The target is GTP pyrophosphokinase from Bacillota, possibly just one domain of it.

Target sequence: MNMLYLAFKISKKYHKGQKDKGGEDYFLHPLAVAKRVTTREEKITALLHDTLEDTSLTEEELLSFGFEKKIVDAVVLLTQKKEISRQEYLSKIKNDPLARTVKLADLSHNSEISRIPEPTKKDIERVEKYKREIEYLKGHLL

Starting nanobody, numbered sequentially rather than by an antibody scheme: QVQLQESGGGLVQPGGSLRLSCAASGTISSLRNMGWYRQAPGKERELVASIMRRDITIYAESVEGRFTISRDNVKNTLYLQMNSLKPEDTAMYYCRDLTTGSWGQGTQVTVSS

A model of the two together, with the target as the first chain:
Amino acid sequence: MNMLYLAFKISKKYHKGQKDKGGEDYFLHPLAVAKRVTTREEKITALLHDTLEDTSLTEEELLSFGFEKKIVDAVVLLTQKKEISRQEYLSKIKNDPLARTVKLADLSHNSEISRIPEPTKKDIERVEKYKREIEYLKGHLL
Amino acid sequence: QVQLQESGGGLVQPGGSLRLSCAASGTISSLRNMGWYRQAPGKERELVASIMRRDITIYAESVEGRFTISRDNVKNTLYLQMNSLKPEDTAMYYCRDLTTGSWGQGTQVTVSS
């Protein structure tokens, strides 16, 4: 079976019924992130990157489907946990080329979605935070 | 340790149906993650269908709409209902406990006129 197609089916199935803040199917987000990356491994990782965070899918289940460990590890890194600070989370992502590439695409997409005609102060602050995180992951900030 | 035994394979004409069974015995961790795989001659073993926690199912593109995976936790049995069979479905079919990695011995399905 084509593992890219399997990742697409898994992501679509597990995100089924979820909506973003605008009422669109949440699955459109991992699909958009996948379109912003280039390699097969990056696209698979992008399609799956929110499945451990936002769905019932588990790391064990990803491995059981036969995804490579490097991909599953990247998805684990991309999953924010309550006990880990945002800084620690991004630091670990920065050190994994696959996770870093996907997170950069994720942040880029989220930064564009925040172009609201009348953005609140919180919206502006969130976009500026994402821009700083992008620069950090690229190695331009400490 | 889980032991898996498939049954229900056979010879069938194109357009026909078969129902495969996979009886599980011994210690099974949860019947949480189960799958059917198939291997045609000269090809690698491929995932056909899986059933995960909360009965979430995934199908290979080539069988979607024609095959249905299900399980009966009382009978400790996994099923694959195969409808509208085609010659390209000819293969040895294996059930697998995806959590443990255990395989059954397989059952042959042959679709030929």

All structures and binding outcomes here are computed predictions, and none has been measured.

## Step 1: R32->L and T99->K

The binder's R32, in CDR1, forms a salt bridge with target E60, which T99 in CDR3 only grazes. Do R32->L and T99->K weaken or strengthen the predicted grip?

They weaken it greatly, leaving no reliable pose. Losing the salt bridge may contribute, though neither substitution is tested alone.

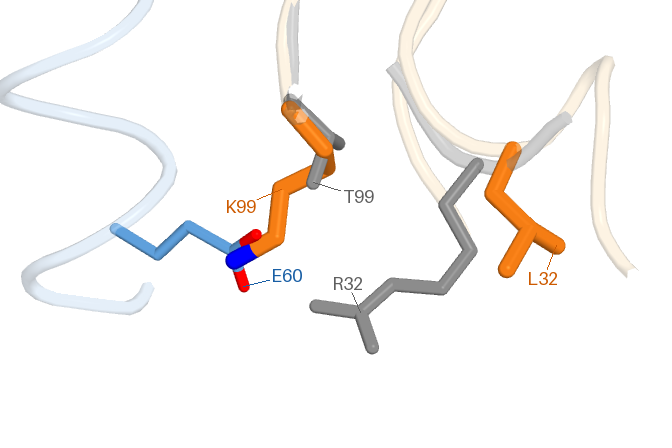
R32->L and T99->K near target E60, overlaid on the earlier pose, with old side chains gray, new ones orange and target residues blue. Only one of the repeated predictions is pictured each time, with dashes for its possible hydrogen bonds; the text goes by what most predictions agree on, which may be fewer bonds.

## Step 2: N33->A, M52->T and R54->K

The binder's N33, in CDR1, brushes target E60, E61 and S64. In CDR2, M52 rests against target E61 and F65, and R54 against target S56. With N33->A, M52->T and R54->K, would predicted binding get stronger?

No, it would get much weaker, with no convincing placement. The shorter threonine may leave a gap beside target F65 in this setting.

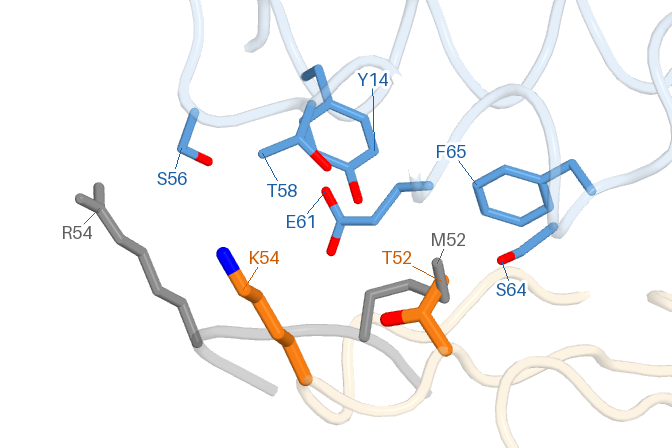
M52->T and R54->K with target S56, E61 and F65.

## Step 3: M52->T, I56->V and T99->K

The binder's I56, also in CDR2, lies against target K13 and Y14, while M52 meets target E61 and F65 and T99 skims target E60. Are M52->T, I56->V and T99->K expected to enhance or reduce affinity?

They are expected to reduce it sharply, and the pose becomes uncertain. Trimming two packing residues at once may cost too much contact. The starting sequence remains the working design.

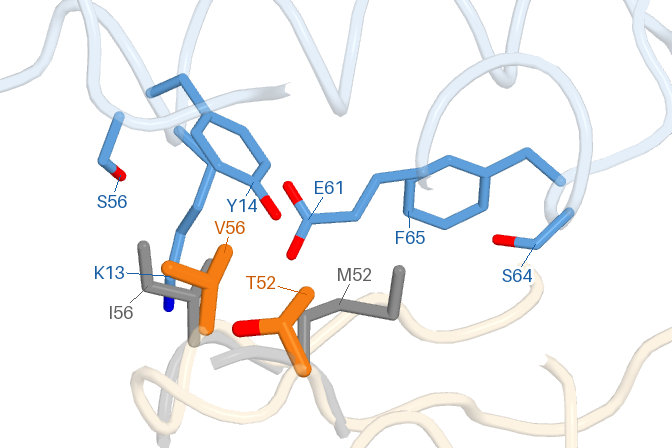
M52->T and I56->V on the earlier pose, with target K13, Y14, E61 and F65.

## Step 4: N33->A, I56->V and T57->E

The binder's N33 lightly touches target E60, E61 and S64, I56 meets target K13 and Y14, and T57 just reaches that K13. Does the variant with N33->A, I56->V and T57->E retain less predicted affinity than the working design?

No, it holds more, and all three carry forward. A33 grazes target E61, V56 keeps target Y14, and E57 makes a backbone hydrogen bond to target K13. That bond may help, as may removing a polar group at 33, but the credit cannot be divided.

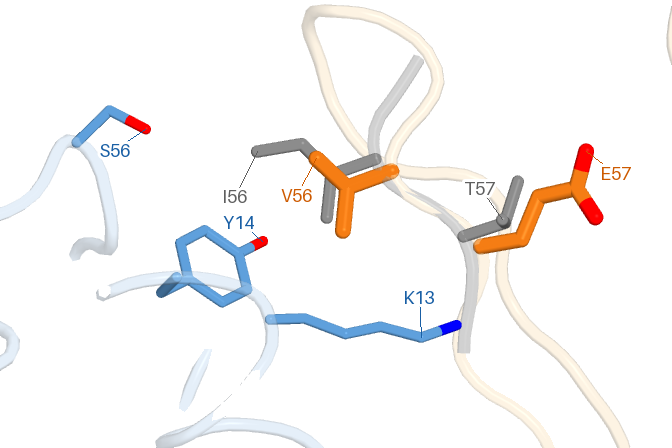
I56->V and T57->E beside target K13 and Y14.

## Step 5: R54->K and T100->S

The binder's R54 now only brushes target S56, and T100 in CDR3 has no lasting contact. How do R54->K and T100->S affect predicted binding?

Favourably: it improves, and both join the working design. K54 still brushes target S56 and S100 makes no consistent contact, so the contacts do not explain the gain.

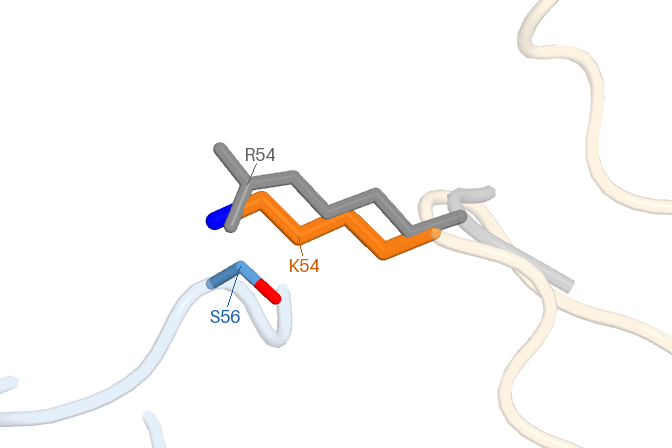
R54->K next to target S56.

## Step 6: R32->L and S50->V

By now the binder's R32 has no stable target contact, while S50, in CDR2, grazes target F65. If the working design acquires R32->L and S50->V, which way does predicted binding move?

Steeply downward, with no dependable pose. The old contacts are too faint to say why.

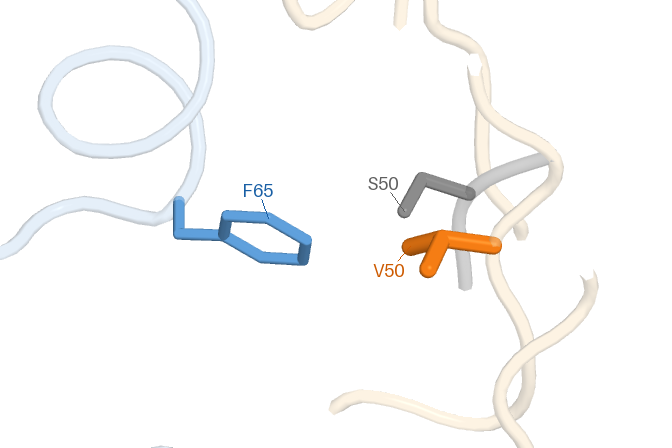
S50->V beside target F65.

## Step 7: R32->L and M52->T

The binder's M52 still sits against target E61 and F65, and R32 has no regular partner. Do R32->L and M52->T loosen or tighten the modelled grip?

They loosen it severely, and the binder finds no clear position. Every variant with L32 has fared badly, so arginine may matter beyond direct contact, although it never changes alone.

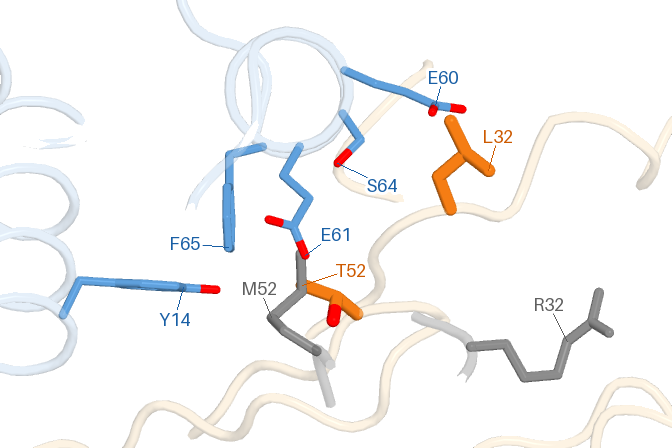
R32->L and M52->T with target E60, E61 and F65.

## Step 8: S50->Y, M52->I and R53->H

In the binder's CDR2, S50 and M52 meet target F65, with M52 also on target E61. R53 forms a salt bridge with that glutamate and a hydrogen bond to the backbone of target S56. Would S50->Y, M52->I and R53->H strengthen predicted binding?

No, it would weaken greatly, without a trustworthy pose. Histidine is short and mostly uncharged, a poor stand-in for arginine, and tyrosine may crowd target F65.

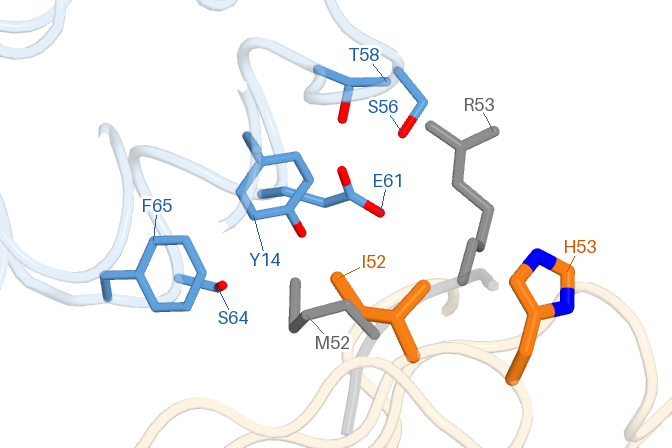
M52->I and R53->H on the earlier pose, with target S56, E61 and F65.

## Step 9: S50->V, M52->T and T99->K

The binder's S50 skims target F65, M52 covers target E61 and F65, and T99 has no persistent contact. Should we expect S50->V, M52->T and T99->K to enhance or reduce affinity?

The prediction is enhancement, and all three enter the working design. V50 lightly touches target L6 and F65, and T52 rests on that F65. K99 lies against target S64, and their backbones share a hydrogen bond.

The pose also shifts. The binder's A33 gains target F65, and framework L47 leaves it for target Y5. Framework Y37 trades a hydrogen bond to the backbone of target S64 for contact with target M1, while R53 loses its bond to target S56.

Each of these substitutions appeared in an earlier losing variant. They plausibly work together here, with valine adding nonpolar surface beside target F65 as the shorter threonine lets the binder resettle.

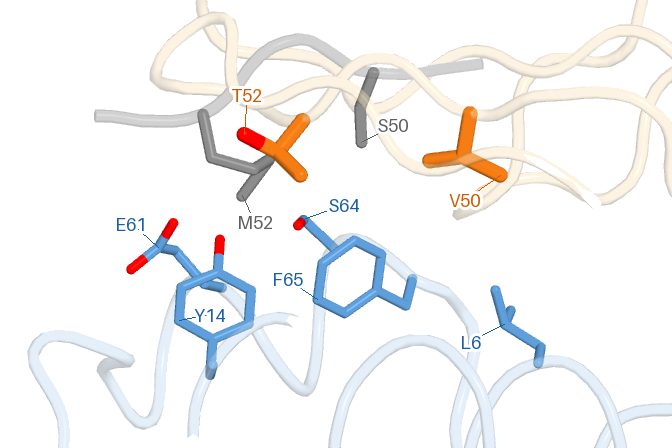
S50->V and M52->T with target L6, E61 and F65.

## Step 10: K54->F, E57->I and Y59->D

The binder's K54 now forms a salt bridge with target E61, while E57 and Y59 make backbone hydrogen bonds to target K13 and K9, respectively. Do K54->F, E57->I and Y59->D leave less predicted affinity?

Yes, far less, and no pose is credible. Phenylalanine cannot keep the salt bridge, and the other substitutions may disturb the backbone's alignment.

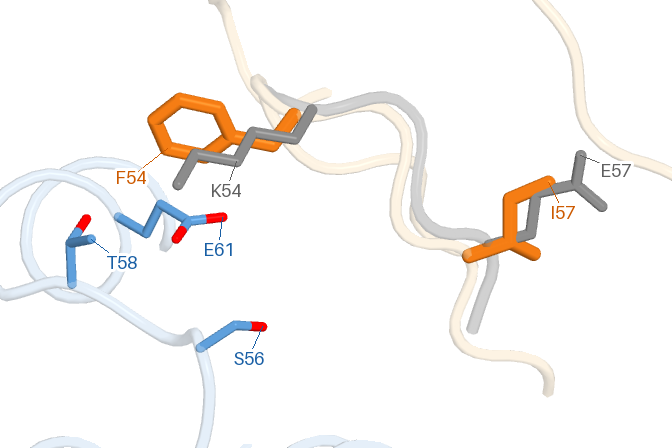
K54->F and E57->I on the earlier pose, with target S56, T58 and E61.

## Step 11: V50->S, K54->R and V56->I

The binder's V50 grazes target L6 and F65, K54 pairs with target E61, and V56 sits on target K13 and Y14. What do V50->S, K54->R and V56->I do to predicted binding?

It suffers badly, with no settled pose. All three restore starting residues, which may no longer suit the shifted interface.

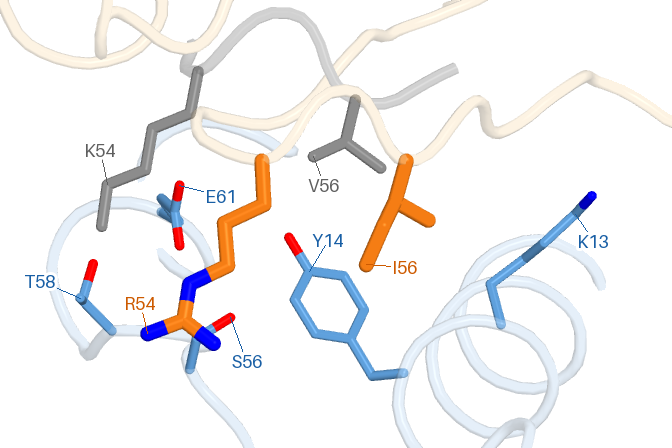
K54->R and V56->I with target K13, Y14 and E61.

## Step 12: V56->N and I58->T

The binder's V56 and I58 together cover K9, I10, K13 and Y14 on a target helix. Where would V56->N and I58->T send predicted binding?

Far downward, leaving the placement unresolved. Polar groups probably fit poorly on a patch made of isoleucine, an aromatic ring and the greasy stems of lysines.

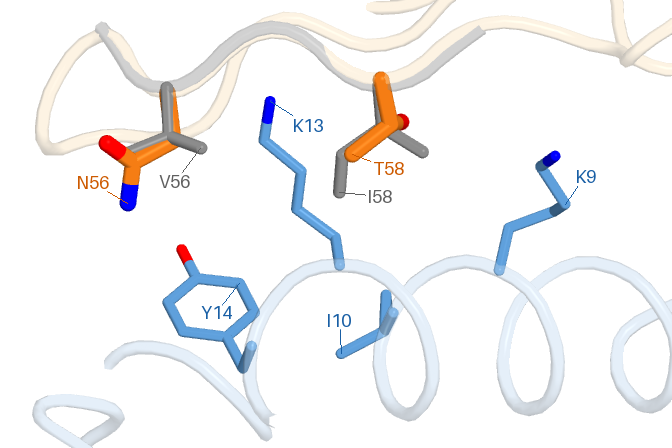
V56->N and I58->T with target K9, I10, K13 and Y14.

## Step 13: E57->K, Y59->S and K99->R

The binder's E57, Y59 and K99 make backbone hydrogen bonds to target K13, K9 and S64, respectively. Do E57->K, Y59->S and K99->R weaken or strengthen the computed hold?

They weaken it markedly, and no firm pose emerges. Backbone bonds could in principle survive, but K57 puts positive charge near the target's lysines, which may repel it.

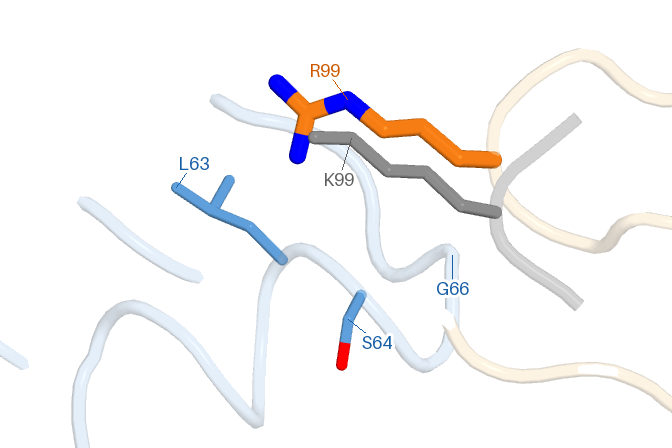
K99->R with target L63, S64 and G66.

## Step 14: L98->W and K99->R

In CDR3, the binder's L98 leans on target F65 and K99 on target S64. With L98->W and K99->R, would predicted binding get stronger?

No, it would be much weaker, with no reliable docking. Both replacements are bulkier and may push the loop off the target.

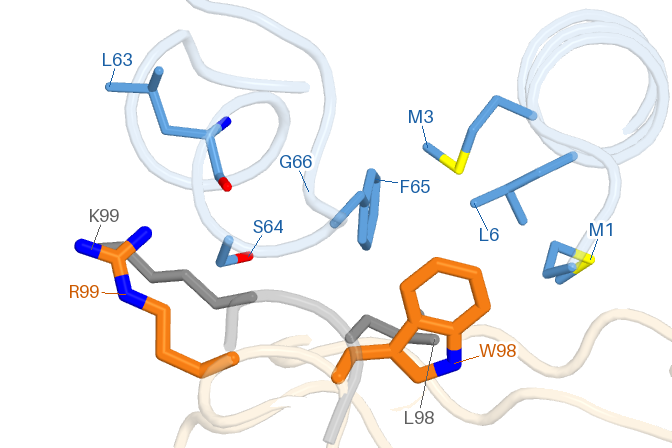
L98->W and K99->R with target L6, S64 and F65.

## Step 15: A33->N, V56->M and K99->L

The binder's A33 touches target F65, V56 meets target K13 and Y14, and K99 holds target S64. Are A33->N, V56->M and K99->L expected to raise or lower affinity?

They are expected to lower it heavily, and the pose is unclear. Asparagine, tolerated in the starting pose, may now be too large and polar beside target F65, though the other two could contribute.

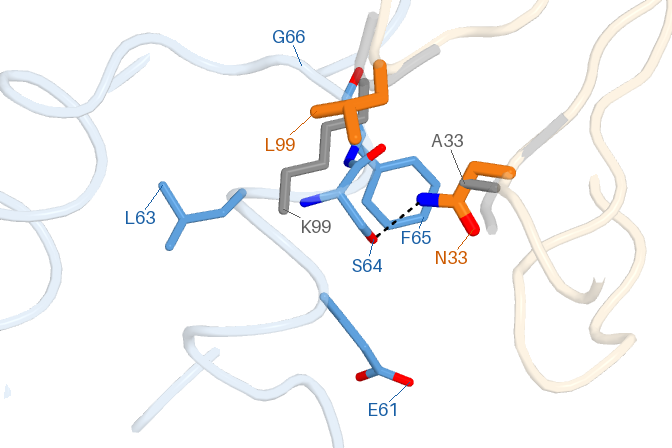
A33->N and K99->L with target E61, S64 and F65.

## Step 16: T52->S, R53->S and L98->K

The binder's T52 and L98 both contact target F65, and R53 lies along target E61. Do T52->S, R53->S and L98->K leave less predicted affinity than the working design has?

Yes, far less. S52 and K98 still meet target F65, and K98 adds a hydrogen bond to its backbone, but S53 hardly reaches target E61. The new bond probably cannot repay thinner packing and a charge beside the aromatic ring.

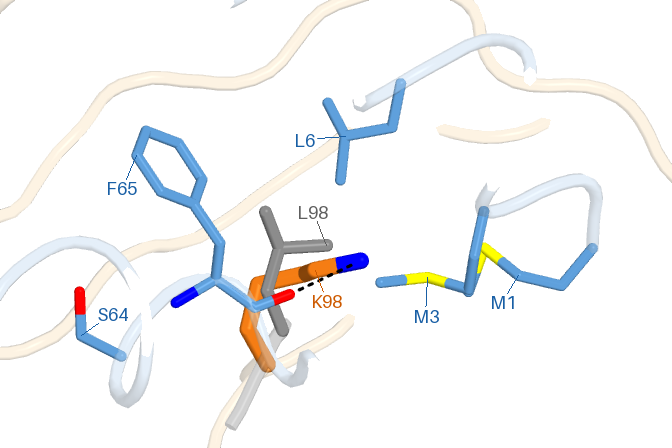
L98->K with target L6, S64 and F65.

## What this target wants

The best design comes from step 9, with a confidently modelled interface and far better predicted binding than the start. It carries N33->A, S50->V, M52->T, R54->K, I56->V, T57->E, T99->K and T100->S.

Final sequence: QVQLQESGGGLVQPGGSLRLSCAASGTISSLRAMGWYRQAPGKERELVAVITRKDVEIYAESVEGRFTISRDNVKNTLYLQMNSLKPEDTAMYYCRDLKSGSWGQGTQVTVSS

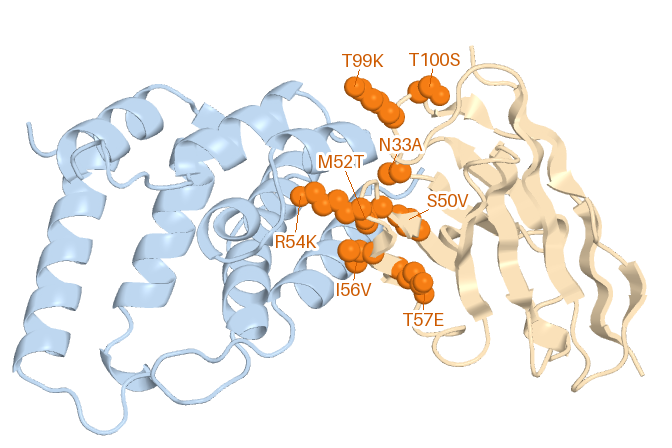
The final complex, with the target pale blue, the binder pale orange and side chains that differ from the start as orange spheres.

The predictions favor compact, uncharged side chains around target F65: the binder's A33, T52 and L98, with V50 close by. On the target helix from K9 to Y14, they favor branched hydrophobic residues at binder positions 56 and 58, alongside backbone hydrogen bonds from E57 and Y59. The binder's K99 supplies another to target S64.

Favored charges are complementary. The binder's R53 and K54 sit against target E61, with K54 forming the salt bridge, while the binder's own framework E61 pairs with target K9 and K12. The binder's Y37, R45, R96 and W103 gather around target M1, and L47 meets target Y5, though no step varies them.

The predictions disfavor variants that put large aromatics or charge next to target F65, make binder positions 56 and 58 polar, remove positive charge at 53 or 54, or swap R32 for leucine. Because every step combines substitutions, these preferences are inferences, and positions 50, 52 and 99 are best treated as a set.